Side-chain replacements in a nanobody designed against tRNA adenosine deaminase

The target was tRNA adenosine deaminase from Actinomycetota, possibly a single domain of it.

Target sequence: MSYFAAAVARGSSGWTAAELDLAGAADIDEVADRLRDLDSEADVSLLFVESDDAYLAILRLDQGEDLRVFGSDSVFAEESRLGALLLGDIKAPALEIDDVTEPPAPVADDDEPPVTEPDIEPVGDPDLLADLGISAHQLLSLCAHEGLMPADVTAEVCQVIGCGDQVEELRE

Starting nanobody binder, numbered sequentially along the chain: QVQLVESGGGLVQAGGSLRLSCAASGSIERYIRMGWYRQAPGKQRELVAAILSSGKIKYADSVKGRFTLSRDNAKNTVYLQMNSLKPEDTAVYYCNVNIGRSYWGQGTQVTVSS

Predicted starting complex, target first:
């Protein structure tokens, strides 16, 4: 199983980037420690993990603290040790009771729902990039897009955030 | 969305024991980490004890050997057994659960008198 892990940190001079080695990490706290060490004074640190051209995981620290995690598909945690390390036993995005504006209106057996069944099961916090310009809806749509690989999703996201050039320089 | 309710705090003499409970509502069937933090007046909030999804439990050095973190999976409840309490353990204790982001309880006061 192969992966690419790009870490970015926003400091006073803008974004810095480095490829992060996840080998030997025993738990997510060690991964977070390695992310924090990229720039201990960063106000935002992000880790993009792309696995097997199929899965994306995103980790976030604010001022080296307050870990937030998103995974594009829970299958990553089921099929790999790396996915289990990063996503653990986290759950699909919860539907908040207060945020349910209207129930679906299934009206009859002959009125079938649209053919928009999700092909992936996202997990974690899809809002983790919203203050950086990527809404939860945008992130989920990119991850569900059949024509995009994880590297394409990372590139789109980082372009909006402003660290796209730095991340692209890490690729071989 | 997760709501957390702490209980079990109070006033206790040095050397005594307390057991804190944190009952969670909502969808806490899966988690990245869960546990307890504390904050004394004028100090930063610090980790006390946490359990990771791997089953690994971490303790602050100042409480190791005296506090025991446990979980009742069937009831979405996390417990902190605090033994051999010291005046320096006096703080507001907060339950924390991370399921992709952190959720916090309102806190429960623990006061240890000498």
């Amino acid at each position: 199983m192969s992966y690419f892990a790009a870490a970015v940190a926003r400091g006073s001079s803008g974004w810095t980037a480095a490829e992060l080695d996840l080998a030997g990490a025993a738990d997510i706290d060690e991964v977070a420690d390695r992310l924090r060490d990229l720039d201990s004074e960063a106000d935002v640190s992000l880790l993009f993990v792309e696995s097997d051209d199929a899965y994306l995981a995103i980790l976030r620290l604010d001022q080296g603290e307050d870990l937030r995690v998103f995974g594009s598909d829970s299958v990553f945690a089921e099929e790999s040790r790396l996915g289990a390390l990063l996503l653990g036993d986290i759950k699909a995005p919860a539907l908040e009771i207060d945020d349910v504006t209207e129930p679906p209106a299934p009206v009859a057996d002959d009125d079938e729902p649209p053919v928009t069944e999700p092909d992936i099961e996202p997990v974690g916090d899809p809002d983790l990039l919203a203050d950086l310009g990527i809404s939860a809806h945008q992130l989920l749509s990119l991850c569900a897009h059949e024509g995009l690989m994880p590297a394409d999703v990372t590139a789109e996201v980082c372009q909006v955030i402003g660290c796209g050039d730095q991340v692209e320089e890490l690729r071989e | 969305q997760v709501q957390l309710v702490e209980s079990g705090g109070g006033l206790v003499q040095a050397g005594g024991s307390l057991r804190l409970s944190c009952a969670a509502s909502g969808s806490i069937e899966r988690y990245i980490r869960m546990g307890w933090y504390r904050q004394a007046p004028g100090k930063q909030r610090e980790l006390v004890a946490a359990i990771l999804s791997s089953g690994k439990i971490k303790y602050a050095d100042s409480v190791k050997g005296r506090f025991t973190l446990s979980r009742d999976n069937a009831k979405n409840t996390v417990y902190l057994q605090m033994n051999s309490l010291k005046p320096e353990d006096t703080a507001v204790y907060y339950c924390n659960v991370n399921i992709g982001r952190s959720y916090w309880g309102q806190g429960t006061q623990v006061t240890v008198s000498s």

All structures and binding effects were computed rather than measured, and may be mistaken.

The complex with the binder bearing L52T was predicted to be much tighter than the starting complex. In CDR2, Leu52 had rested against target Asp27 and Asp29. Threonine kept the Asp29 contact and hydrogen-bonded to Asp27, while binder Ser53 gained a hydrogen bond to target Asp89 and binder Lys56 lost its salt bridge to Asp27. A small hydroxyl side chain probably suited this acidic surface better than a hydrocarbon. This design became the template.

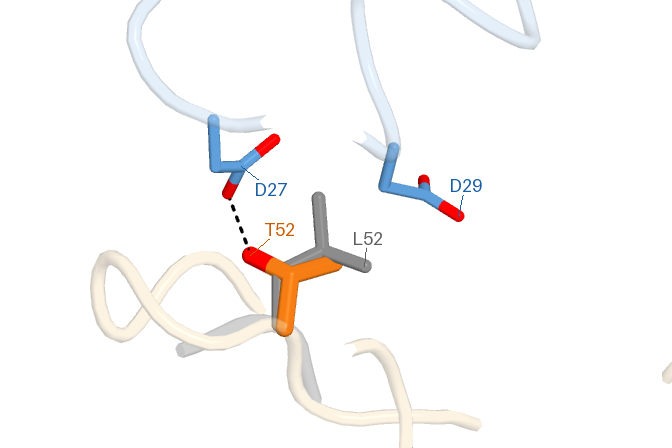
L52T beside target Asp27 and Asp29, with the old binder laid onto the new pose, the old side chain in gray, the new in orange and target residues in blue. Each close-up shows one of several predicted models, with close polar atoms joined by dashes; the discussion ignores those that don't recur across predictions.

T52Y was evaluated next and gave a looser predicted binder than the template. Tyrosine lay against target Asp27, Ile28 and Asp29 and hydrogen-bonded to Asp29 instead of Asp27. The pose shifted, and binder Ser53 lost its bond to target Asp89. The ring was probably too bulky for the site, and Thr52 was kept.

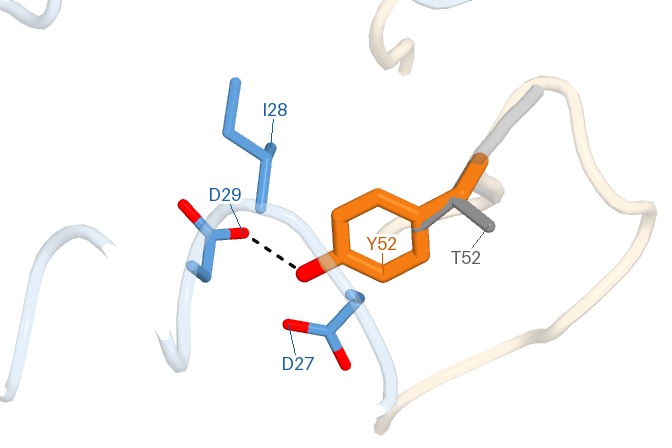
T52Y with target Asp27, Ile28 and Asp29, the old binder laid onto the new pose.

Predicted affinity after Y31F/S53G improved. Residue 31, in CDR1, only grazed target Asp89 as either tyrosine or phenylalanine. Glycine at CDR2 position 53 gave up the serine's hydrogen bond to Asp89 and made only marginal contact with target Asp27 and Asp89. The contacts did not explain the gain, and this design could not apportion it. Both replacements entered the template.

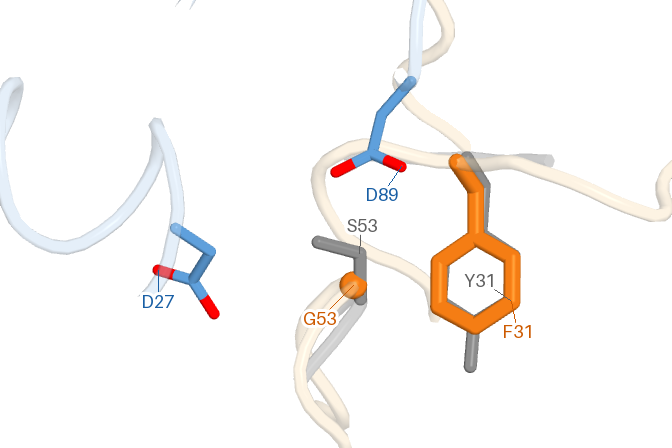
Y31F/S53G with target Asp27 and Asp89.

With I32L, the modelled complex was much looser than with the template. Ile32 of CDR1 had been seated against target Ile28, Leu67 and Asp89, whereas the leucine variant could not be placed reliably. Because the two residues are isomers, this partly hydrophobic site appeared to depend on the shape of the side chain, and isoleucine stayed.

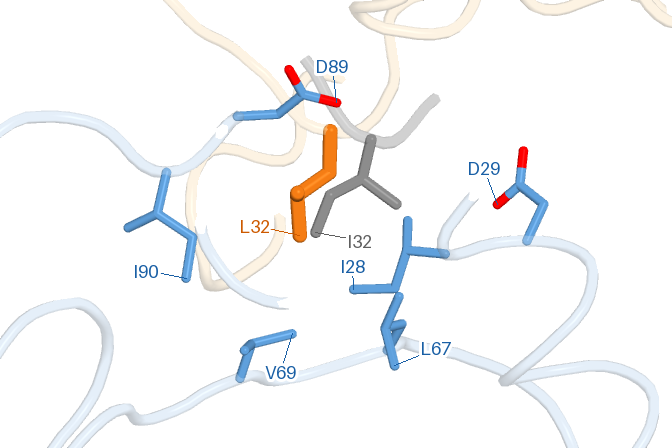
I32L among target Ile28, Asp29, Leu67, Val69, Asp89 and Ile90.

The next design carried G100K/R101A in CDR3 and was predicted to bind far more loosely. Gly100 had formed a backbone hydrogen bond with Val69, in a target strand, while Arg101 had only brushed target Leu67, Arg68 and Asp125. No dependable binding arrangement emerged. Lysine may have crowded the backbone pairing, but the two effects were not separated, and neither replacement was kept.

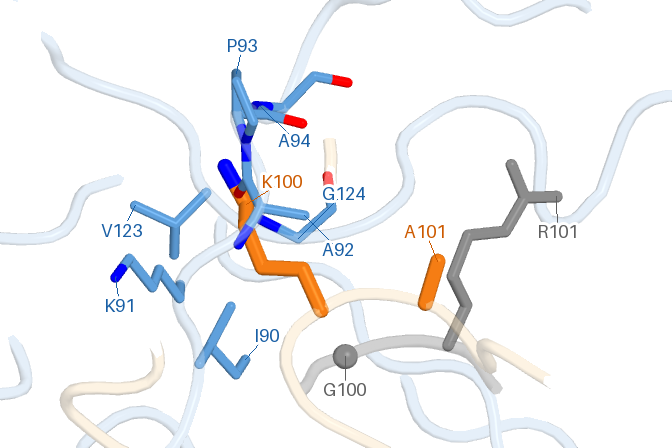
G100K/R101A laid onto the earlier pose, with target Ile90 through Ala94, Val123 and Gly124.

Computed affinity after M34L increased. Neither methionine nor leucine at this CDR1 position made steady contact with the target, although binder Arg101 now settled against target Asp125. Residue 34 usually points into a nanobody's core, so leucine may have acted indirectly by adjusting the support beneath the loops. Leu34 joined the template.

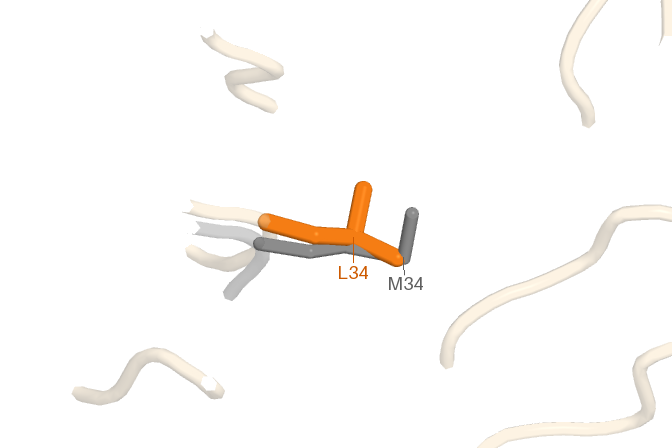
M34L, with no target residue close enough to be drawn.

The complex bearing T52K was expected to be much looser than that of the template. Lysine exchanged the threonine's hydrogen bond and close packing for salt bridges with target Asp27 and Asp29. Elsewhere, binder Arg30 left target Asp89, binder Gln44 lost its hydrogen bond to target Gln63, and binder Arg101 approached the similarly charged target Arg68. Complementary charge apparently did not make up for a long side chain at this site, and threonine remained.

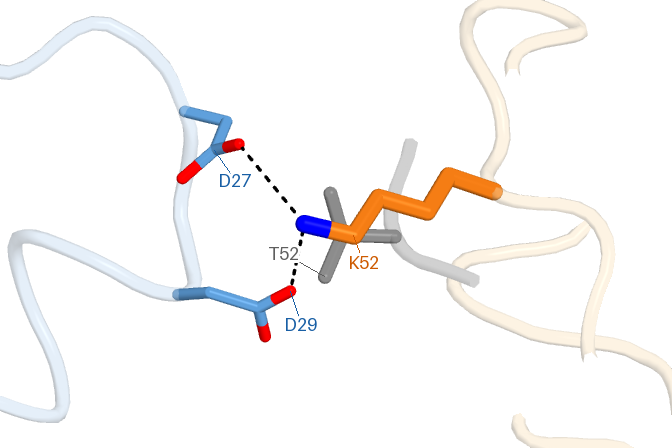
T52K with target Asp27 and Asp29.

N98K, in turn, yielded a far weaker predicted binder. Asn98 of CDR3 had hydrogen-bonded to the backbone of target Leu67, and with lysine the binder's position became uncertain. A long, charged side chain probably could not reproduce the short amide's geometry, particularly near target Arg68. The replacement was discarded.

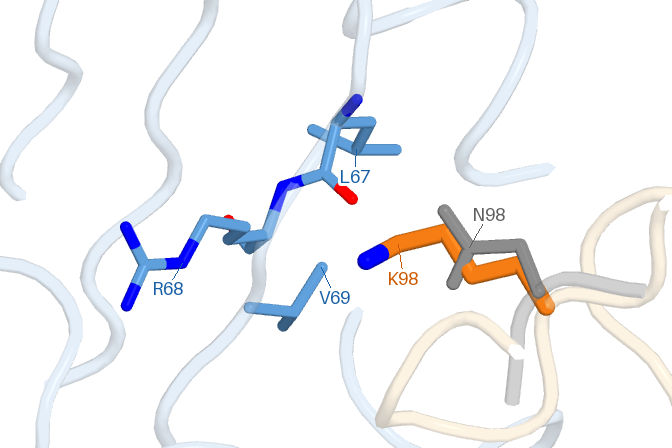
N98K laid onto the earlier pose, with target Leu67, Arg68 and Val69.

Predicted affinity after F31Y was reduced. The restored tyrosine, like phenylalanine, made little contact with target Asp89. Binder Arg30 gained a salt bridge to Asp89, and binder Gln44 lost its bond to target Gln63. This reversal isolated a preference for phenylalanine, which was retained, although the residue's own contacts offered no reason for it.

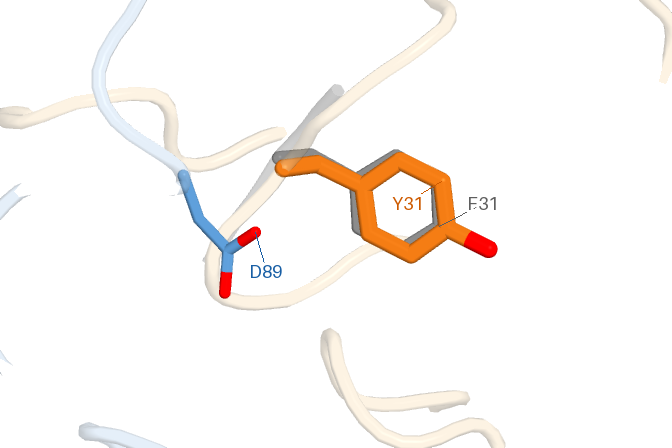
F31Y beside target Asp89.

The binder bearing G53S/G100S formed a looser modelled complex than the template. Ser53 recovered its hydrogen bond to target Asp89, and Ser100 kept the backbone bond to target Val69 while touching Ile90 and Gly124. However, binder Arg30 and Ile32 lost contact with Asp89, and binder Ile99 lost its backbone bond to target Lys91. The added side chains may have displaced that target loop, though neither could be blamed alone. Both glycines stayed.

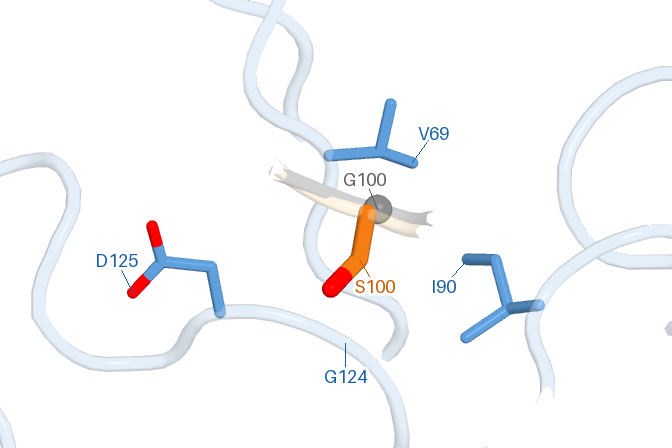
G100S with target Val69, Ile90, Gly124 and Asp125.

The design with I99E was computed to bind much less tightly. Ile99 of CDR3 had lain against target Lys91 and hydrogen-bonded to it backbone to backbone. Glutamate lost both interactions and only skimmed target Gly124, while binder Ile32 lost contact with target Asp89. Nonpolar packing against Lys91 seemed more useful than an opposite charge, which the acidic target may also have repelled. Isoleucine was retained.

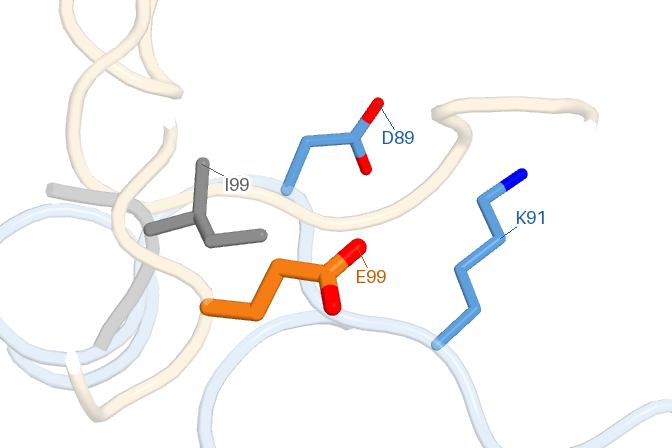
I99E with target Asp89 and Lys91.

Expected affinity after N98G fell sharply. Glycine removed the amide that had bonded to the backbone of target Leu67, and no reliable complex was obtained. Since both lengthening and removing the side chain were unfavorable, that hydrogen bond probably helped to position CDR3. Asn98 was kept.

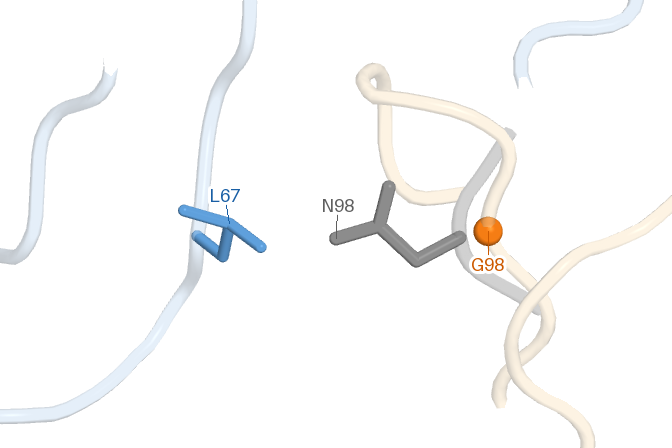
N98G laid onto the earlier pose, with target Leu67.

With R33P, the complex was predicted to be far looser than with the template. Arg33 of CDR1 had formed a salt bridge with Asp29 in a target helix, despite lying near target Arg36. The proline variant had no well-defined placement. Proline removed the charge and may also have distorted the backbone next to binder Ile32, and it was not adopted.

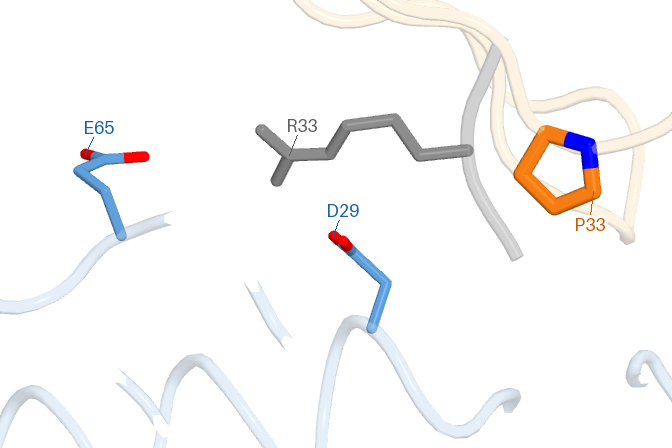
R33P laid onto the earlier pose, with target Asp29 and Glu65.

G100R was then evaluated and produced a much looser predicted binder. The glycine's backbone pairing with target Val69 gave way to an uncertain pose, even with binder Arg101 intact. Together with the lysine- and serine-containing designs, this suggested little room for a side chain at position 100, so glycine remained.

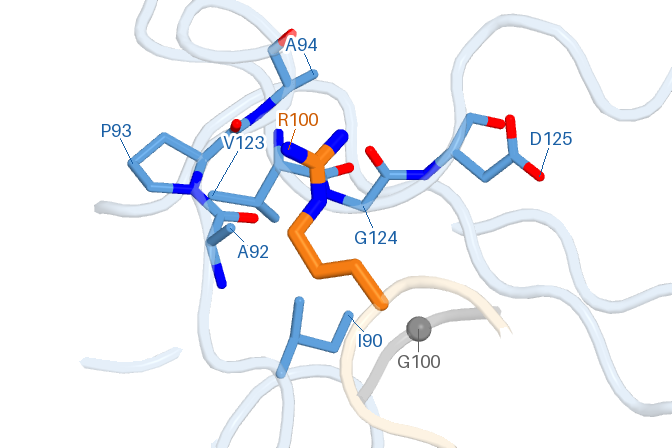
G100R laid onto the earlier pose, with target Ile90, Ala92, Pro93, Ala94, Val123, Gly124 and Asp125.

Modelled affinity after G53L dropped steeply. Gly53 had sat at the edge of contact with target Asp27 and Asp89, and the leucine variant could not be positioned with confidence. A bulky nonpolar group was probably a poor fit between these acidic loops, and the template was unchanged.

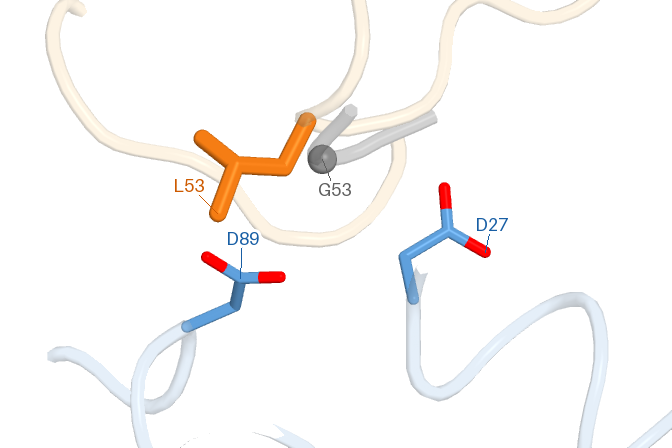
G53L laid onto the earlier pose, with target Asp27 and Asp89.

The complex bearing R33K was predicted to be about as tight as that of the template. Lysine preserved the salt bridge to target Asp29 and avoided the close approach to target Arg36, while binder Gln44 lost its bond to target Gln63. Either positive residue appeared adequate, and Arg33 was kept.

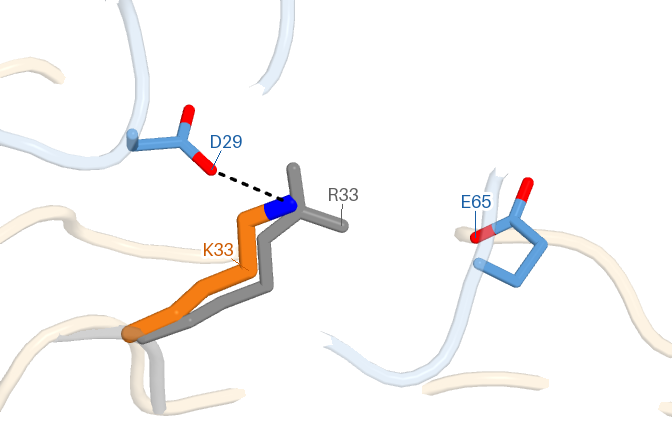
R33K with target Asp29 and Glu65.

The best design overall carried Y31F/M34L/L52T/S53G. It had a confidently modelled interface and was predicted to bind much more tightly than the starting nanobody.

Final binder sequence: QVQLVESGGGLVQAGGSLRLSCAASGSIERFIRLGWYRQAPGKQRELVAAITGSGKIKYADSVKGRFTLSRDNAKNTVYLQMNSLKPEDTAVYYCNVNIGRSYWGQGTQVTVSS

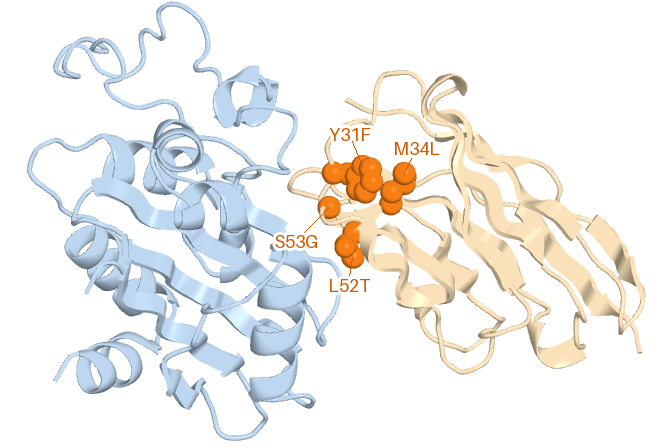
The whole final complex, with the target in pale blue, the binder in pale orange and side chains differing from the start as orange spheres.

At the acidic patch around target Asp27 and Asp29, the predictions favored a small hydrogen-bonding threonine at binder position 52 and a positive residue, arginine or lysine, at 33. Binder Ser54 and Lys58, which were not varied, also engaged this patch. Position 32 called for isoleucine, which in the final model met target Ile28, Val69 and Asp89. In CDR3, the preferred residues were Asn98 for the backbone of target Leu67, a nonpolar Ile99 against target Lys91, and Gly100 for backbone pairing with target Val69. Phe31 and Leu34 were favored despite little or no direct contact, and glycine was present at 53 in the best designs, although it was never compared with serine alone.

The predictions disfavored large side chains at binder positions 52, 53 and 100, leucine at 32, proline at 33, lysine or glycine at 98, and glutamate at 99. Although the target was acidic, added positive charge at 52, 98 or 100 lowered predicted affinity. The models instead favored compact residues that fitted closely and preserved the hydrogen bonds to the target's backbone.